# An antibody Fv against an alphaproteobacterial membrane protein

The target, a membrane protein from Alphaproteobacteria, had the sequence: MVAHGNQRNKWRREAFIEAYGPGRFTIGDRVINGALLVLPDRWIPLDVAKFDHLDEDILTAIKPLMDGLDILLIGTGASMALIPGYVREWALAAHMSMDPMDSGAAARTFNVLLSEERRVAALLFPV

The starting Fv was: VH: EVQLVESGGGLVQPGGSLRLSCAASGYISENAWMHWVRQAPGKGLEWVGMIDPYDGDTRFNPNFKDRFTISADTSKNTAYLQMNSLRAEDTAVYYCATDRGSLQFLYYWGQGTLVTVSS VL: DIQMTQSPSSLSASVGDRVTITCKSSQSIYYSEYKSNLLAWYQQKPGKAPKLLIYWAKNLKSGVPSRFSGSGSGTDFTLTISSLQPEDFATYYCQQSYDTPWTFGQGTKVEIK

The predicted pose of the binder on its target:
């Protein structure tokens, strides 16, 4: 299958998260400042500064991208945060197994699951 | 909360130049493209162009490419629209707007700044 | 360039009426990377900036009343206001973001009858 896009389209192999630090992630040859949705074959930068600022519009926009996936990792920042009810309800409606953790753990877990060819996405918020 | 404020509008003679600014308050991701959209009096909306503040990549409506340039200064959370060789038909309200990252819809809008090109 | 054609150009309606505005693109705007049609609807009142109502054809922006809805796919799209309210008298624009230049429909003015 060939991915098509206007701004950022990468094959699955380029979705590996190579590094992270305060306010940023490194994926492919690009440093991303801010939040990311990472899929098996691409990533989508989001303008959300931290997990507490996640809103329903972002979740609604990414819901179609969950089709065909089983696991959503949520990296909530420097430490694991509690998941609000609206996020939990959203994941249930999207038929996703949701696993919250700190963002470093989420990035590492995503890479492992991706290498095992699991149907995983990661919603990552910077530390 | 994100707020966008345009400035730099005013009266300018045909053939003149003007630089508009769009200052953002609140968080703006380097991956949130900044857009300019204009509206001539009594007319519809027209997309002018956009810039990716991360690397300065720009895309333009072909009608403006040779006369307008878009730049950004991420340290000031500000985008700029440089307009040269202005014509009477460039009279419009100029809006800035931003995406929610790279989702490709205009979520946040400024209030606009009026540019009048008249002798 | 992708041309966006709205219909009608204007309409008159009463409070409580169901209003339907159509938007047709000159080619498909379905974007496989986002599994969505990249069409937005905006509302604009005189002297004000446009505001987003609907993104990706059918998703209601948070805070927008549920009487607004969007539908359609490929090239044919519809904005529906199920029961028109006094504050809904405005001009509505569709817009595609599938390919540059991004383009708007010419607008539909909804006026009080």
């Amino acid at each position: 299958m060939v991915a098509h896009g206007n701004q950022r389209n990468k094959w699955r192999r380029e979705a590996f998260i190579e590094a992270y630090g305060p306010g940023r992630f490194t994926i492919g040859d690009r440093v991303i400042n801010g939040a990311l949705l990472v899929l098996p074959d691409r990533w989508i930068p989001l303008d959300v500064a931290k997990f507490d600022h996640l809103d329903e519009d972002i979740l609604t926009a990414i819901k179609p991208l969950m089709d065909g996936l089983d696991i959503l990792l949520i990296g909530t920042g420097a430490s694991m945060a509690l998941i609000p009810g609206y996020v939990r309800e959203w994941a249930l409606a999207a038929h996703m197994s949701m696993d919250p953790m700190d963002s470093g753990a989420a990035a590492r877990t995503f890479n492992v699951l991706l290498s095992e060819e699991r149907r995983v996405a990661a919603l990552l918020f910077p530390v | 909360e994100v707020q966008l404020v345009e400035s730099g509008g005013g009266l300018v003679q045909p053939g003149g130049s003007l630089r508009l600014s769009c200052a953002a308050s609140g968080y703006i991701s380097e991956n949130a493209w900044m857009h300019w959209v204009r509206q001539a009096p009594g007319k519809g909306l027209e997309w002018v162009g956009m810039i990716d503040p991360y690397d300065g990549d720009t895309r333009f409506n072909p009608n403006f490419k040779d006369r307008f340039t878009i730049s950004a200064d991420t340290s000031k959370n500000t985008a700029y629209l440089q307009m040269n060789s202005l014509r009477a038909e460039d009279t419009a309200v100029y809006y800035c707007a931003t995406d929610r990252g790279s989702l490709q819809f205009l979520y946040y809008w400024g209030q606009g700044t009026l540019v009048t090109v008249s002798s | 360039d992708i041309q966006m054609t709205q219909s009608p150009s204007s309409l008159s309606a009463s409070v409580g009426d169901r209003v339907t505005i159509t938007c047709k693109s000159s080619q498909s705007i379905y974007y496989s990377e986002y599994k969505s049609n990249l069409l937005a609807w905006y509302q604009q009142k005189p002297g004000k900036a446009p505001k987003l109502l609907i993104y990706w054809a059918k998703n209601l922006k948070s805070g927008v009343p549920s009487r607004f809805s969007g539908s359609g796919s490929g090239t044919d799209f519809t904005l529906t206001i199920s029961s028109l309210q006094p504050e809904d008298f405005a001009t509505y624009y569709c817009q595609q973001s599938y390919d540059t230049p991004w383009t708007f429909g010419q607008g539909t003015k909804v006026e009080i009858k």

Binder residues are marked HC (heavy chain) or LC (light chain), and unmarked residues are the target's. Numbering is sequential along each chain, following no antibody scheme.

At the centre of the site, CDR-H3 lay against P45–D47 and the helix bearing D57, I58 and A61, which the light chain also touched. Around this, the other loops reached G5–R8, R30–N33, R42–I44 and P64–D67.

All structures and outcomes were computed rather than measured. Each trial made swaps in the working design, the best so far, and was compared with it.

## CDR-H3 and the neighbouring light chain

In the first trial, HC G101D + LC Y31D came out far behind in the prediction. HC G101 had skirted P45, L46 and D47, while LC Y31 had rested on G5. The variant could not be placed reliably, but a carboxylate near D47 may have brought both crowding and charge repulsion.

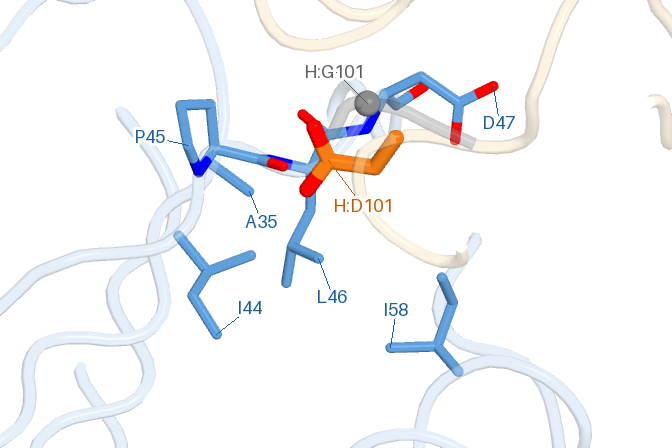
HC G101D overlaid on the earlier pose near P45, L46 and D47, with the old side chain gray, the new one orange and target residues blue. Dashes in these pictures mark polar contacts in a single prediction; some don't hold up in repeat predictions, and the text doesn't count them.

HC L103S + LC Y34L came out about level in the prediction and was not kept. The smaller side chains gave up the packing of HC L103 on L46 and A61 and of LC Y34 on I44. The pose shifted, however, and new contacts, including a salt bridge from HC D99 to R8, may have compensated.

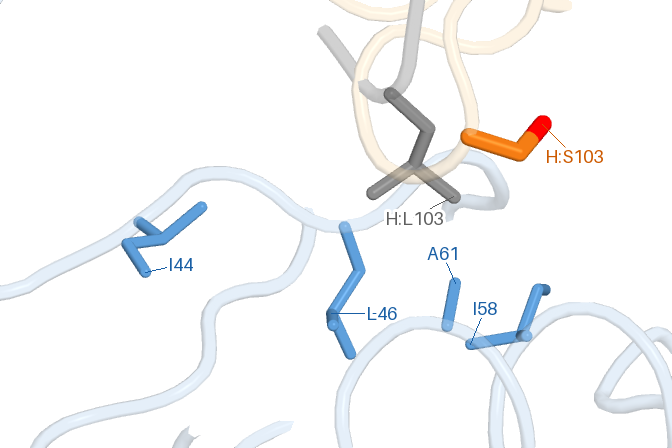
HC L103S beside I44, L46, I58 and A61.

HC Y107H + LC Y55D was predicted to bind far more weakly. Both tyrosines had hydrogen-bonded to target D57 and packed against it, with LC Y55 also covering T60 and A61. No dependable pose emerged; plausibly, aspartate removed the aromatic cover and confronted D57 with a like charge.

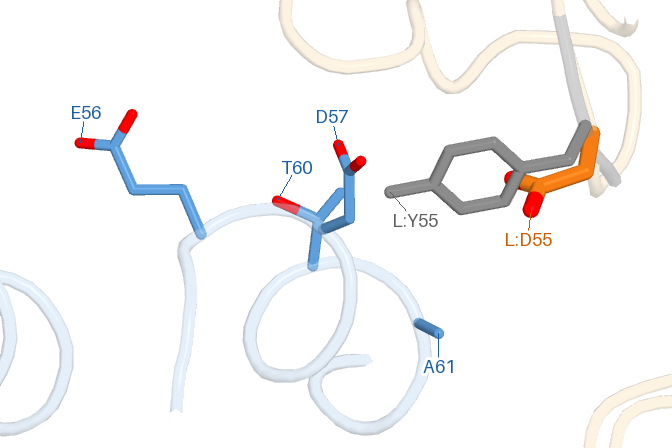
LC Y55D with target D57, T60 and A61.

HC R100Y + LC S97L was a much poorer predicted binder, with no well-defined pose. HC R100 had formed salt bridges with target D47 and D55 and leaned on I58, whereas LC S97 had only grazed N6. Losing the positive charge therefore seemed the likelier cause.

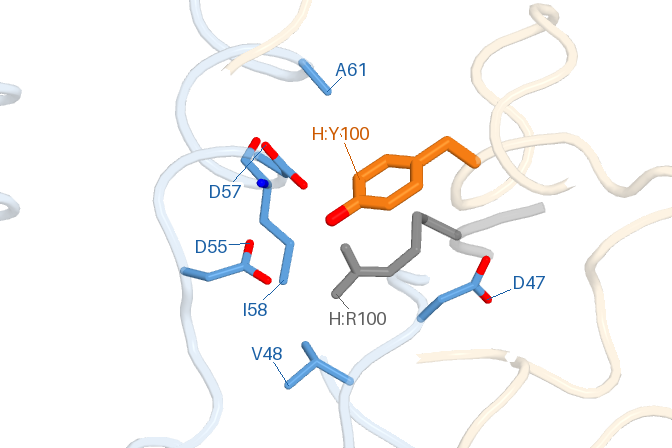
HC R100Y with target D47, D55 and I58.

HC R100G + LC L60T was expected to reduce affinity sharply, and its placement was uncertain. LC L60 had scarcely reached target D57, so suspicion again fell on HC 100, where glycine offered neither charge nor packing.

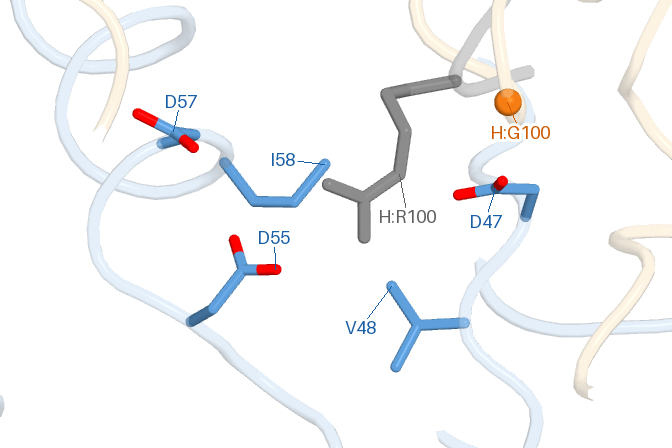
HC R100G overlaid on the earlier pose near target D47, D55 and I58.

## The rim and the acidic patch

HC E30S + HC R59F came out ahead in the prediction and became the working design. HC E30 had hydrogen-bonded to N33, and the shorter serine bonded to that residue's backbone. Neither side chain at HC 59 made a steady contact at this stage. Removing a positive charge near the target's basic N-terminal segment may have helped, but the contacts did not settle the cause.

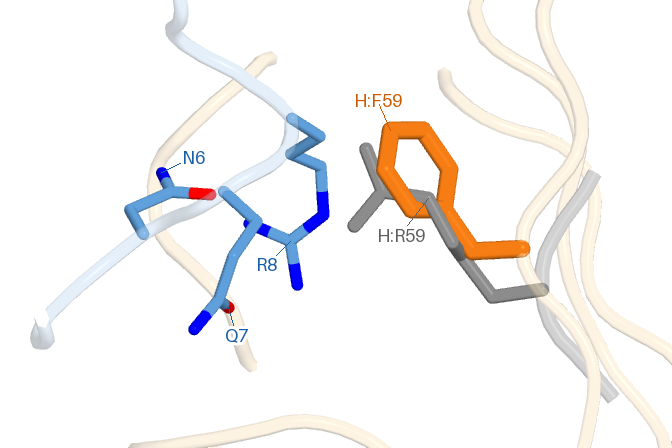
HC R59F near N6, Q7 and R8.

With HC I28K + LC K35L, the Fv was predicted to bind more weakly. HC K28 gained a salt bridge to target D55, where isoleucine had only brushed D47. LC L35, however, lost the lysine's packing on P64 and its hydrogen bond to the D67 backbone, which leucine's side chain cannot donate. These losses, with others around CDR-H1, apparently outweighed the gain.

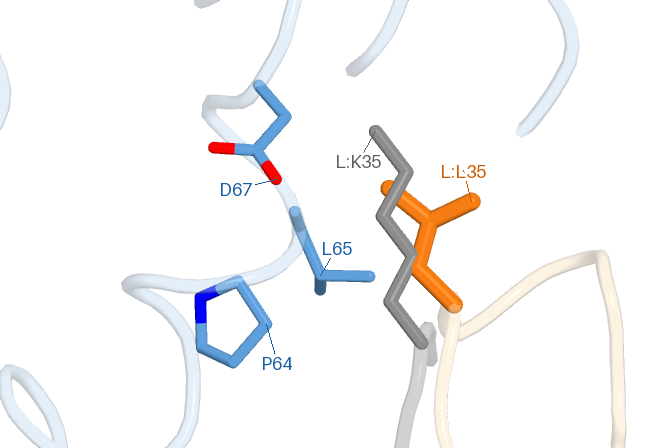
LC K35L beside P64, L65 and D67.

HC R100L + HC F105W fell far behind in the prediction, without a trustworthy pose. Leucine could not reproduce the arginine's salt bridges or its side-chain hydrogen bond to the D47 backbone. HC F105 had lain just within reach of A61, and extra bulk there may also have contributed.

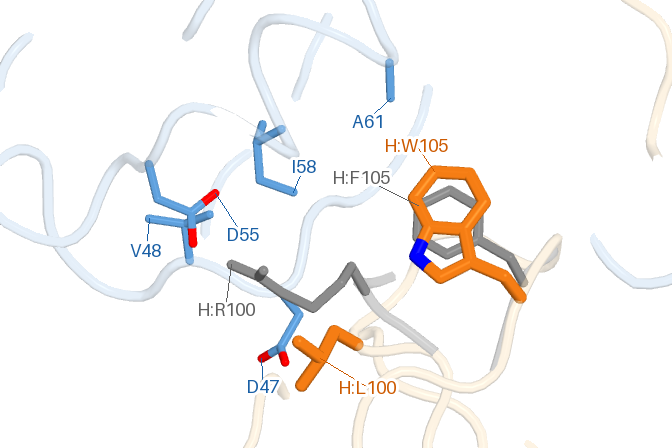
HC R100L + HC F105W overlaid on the earlier pose near target D47, D55, I58 and A61.

## Loops facing the target's N-terminal segment

HC D57A + HC S102N left predicted affinity essentially unchanged and was set aside. Alanine lost a salt bridge to K10, while asparagine retained the main-chain hydrogen bond with P45 and added packing there. In the shifted pose, gains and losses seemed to balance.

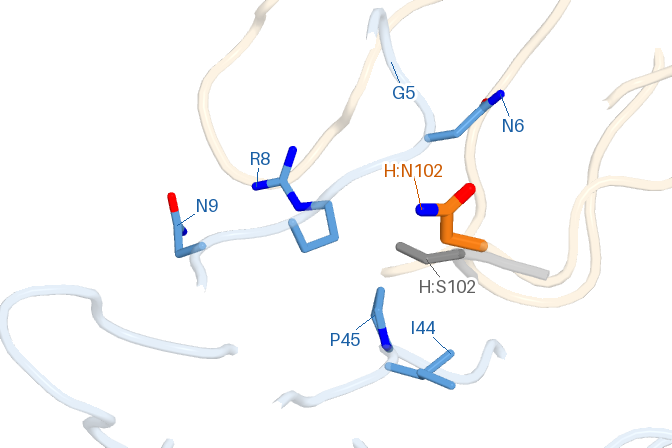
HC S102N near R8, I44 and P45.

HC Q104H + LC W102H was a similar predicted binder, so the working design stood. Packing by HC 104 moved from N6 to Q7, and LC H102 hydrogen-bonded to Q7, where tryptophan had made no lasting contact. Engaging Q7 in this way brought no evident advantage.

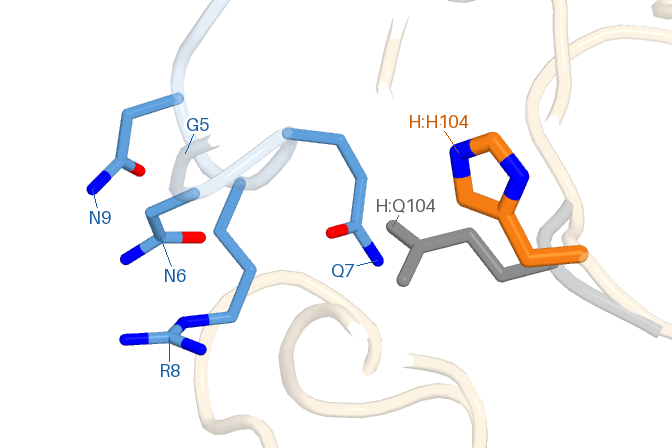
HC Q104H beside N6, Q7 and R8.

HC S30G + LC W102R was expected to reduce affinity greatly. Glycine lost the serine's bond to the N33 backbone, arginine hardly reached Q7, and elsewhere LC Y55 lost a hydrogen bond to target D57. Since histidine had been tolerated at LC 102, a full positive charge near R8 was a possible cause.

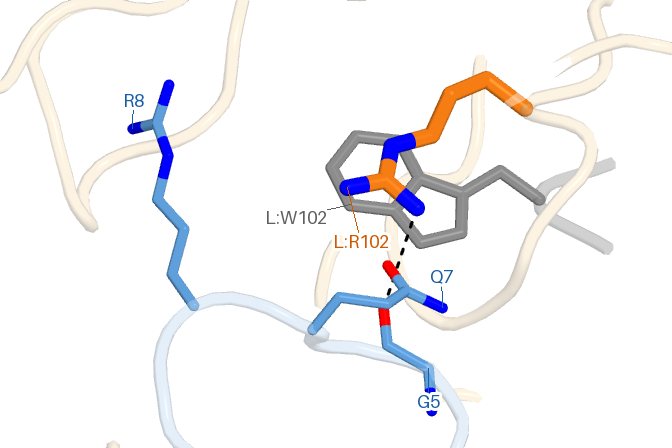
LC W102R near G5, Q7 and R8.

HC S102G + LC Y31Q was predicted to bind more tightly, and both swaps were carried forward. Glycine preserved the P45 hydrogen bond, which needs no side chain. LC Q31 packed against R8, whereas the tyrosine by then had no steady partner. Although LC E33 lost its salt bridge to R42, HC R100 gained packing on D47 and HC L103 on I58, suggesting that CDR-H3 had settled closer.

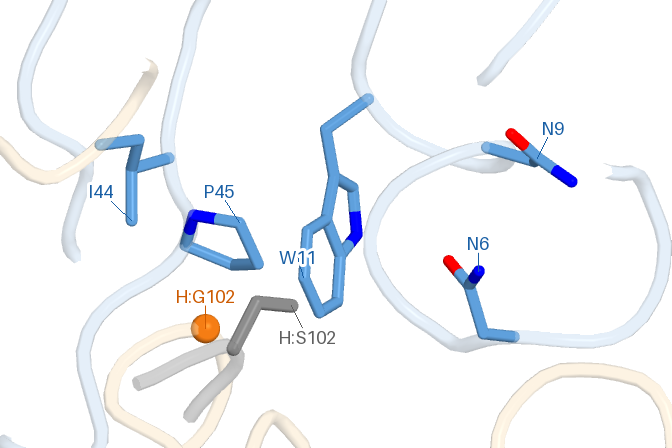
HC S102G near W11, I44 and P45.

## CDR-H1, CDR-L1 and the central helix

HC Y27M + HC S29N was a better predicted binder and became the working design. Methionine gave up the tyrosine's contact with H53, and asparagine kept only the packing on A49, losing the serine's contacts with D47 and V48. These local losses did not explain the result. The benefit may have arisen elsewhere, as HC N31 bonded to the N33 backbone, HC L103 reached I44 and the LC S97 backbone bonded to R8.

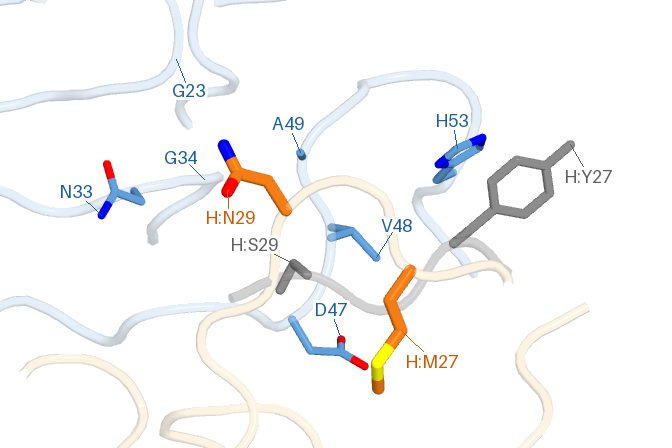
HC Y27M + HC S29N near N33, D47, A49 and H53.

LC Y34F + LC Y55T came out far behind in the prediction. LC F34 stayed on R8 and exchanged I44 for R42 and L65. LC T55, by contrast, lost all the tyrosine's contacts with target D57, T60 and A61. As with aspartate earlier, a short side chain probably could not replace the ring and its hydroxyl.

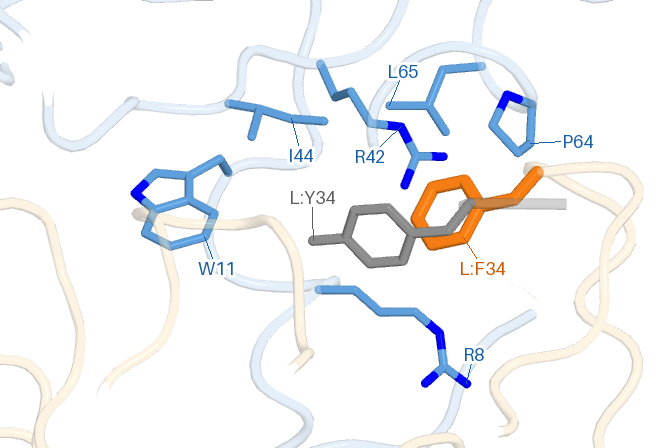
LC Y34F among R8, R42, I44 and L65.

HC D57E + HC R100Q was predicted to bind much more weakly. HC E57 lost the salt bridge to K10, while neutral HC Q100 lost those to target D47 and D55 and merely skimmed P45 in a shifted pose. The K10 bridge had been lost before without a net penalty, which pointed to the arginine swap.

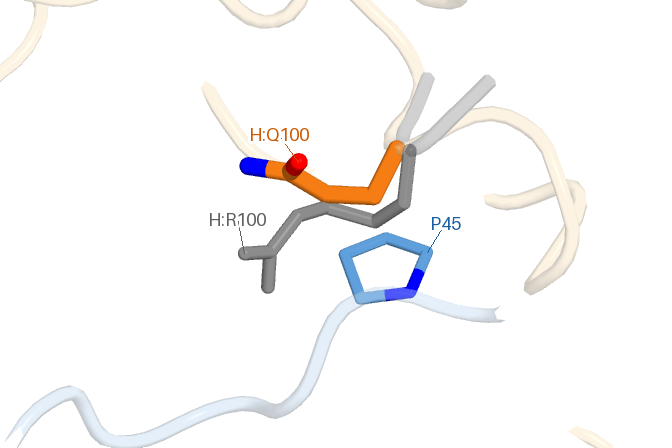
HC R100Q near P45, with the old binder overlaid on the new pose.

## What the target wants from a binder

The best design carried HC Y27M + HC S29N + HC E30S + HC R59F + HC S102G + LC Y31Q. It had a confidently modelled interface and was predicted to bind far more tightly than the starting Fv.

Its sequence was: VH: EVQLVESGGGLVQPGGSLRLSCAASGMINSNAWMHWVRQAPGKGLEWVGMIDPYDGDTFFNPNFKDRFTISADTSKNTAYLQMNSLRAEDTAVYYCATDRGGLQFLYYWGQGTLVTVSS VL: DIQMTQSPSSLSASVGDRVTITCKSSQSIYQSEYKSNLLAWYQQKPGKAPKLLIYWAKNLKSGVPSRFSGSGSGTDFTLTISSLQPEDFATYYCQQSYDTPWTFGQGTKVEIK

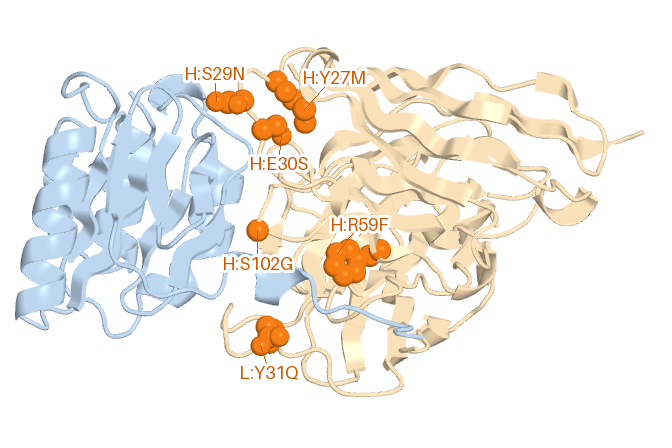
The final complex, with the target pale blue, the binder pale orange and side chains that differ from the start as orange spheres.

The predictions favored arginine at HC 100, spanning target D47 and D55, and tyrosine at LC 55, lying along the helix and sharing target D57 with HC Y107. Every variant replacing either fell far behind, although each carried a second swap. Lysine at LC 35, reaching the D67 backbone, had more modest support.

Around these anchors, the best model used glycine at HC 102 for backbone pairing with P45, and leucine at HC 103 against the hydrophobic patch around L46 and I58, though serine had been tolerated there. At the rim, the predictions favored neutral side chains: polar ones at HC 29, HC 30 and LC 31, methionine at HC 27, and phenylalanine at HC 59, which ultimately lay against G5, Q7 and K10. Because these arrived in pairs, their separate contributions remained unknown.

The predictions disfavored variants that placed acids beside target D47 or D57, put arginine at LC 102 near R8, or traded established packing and backbone bonds for a peripheral salt bridge.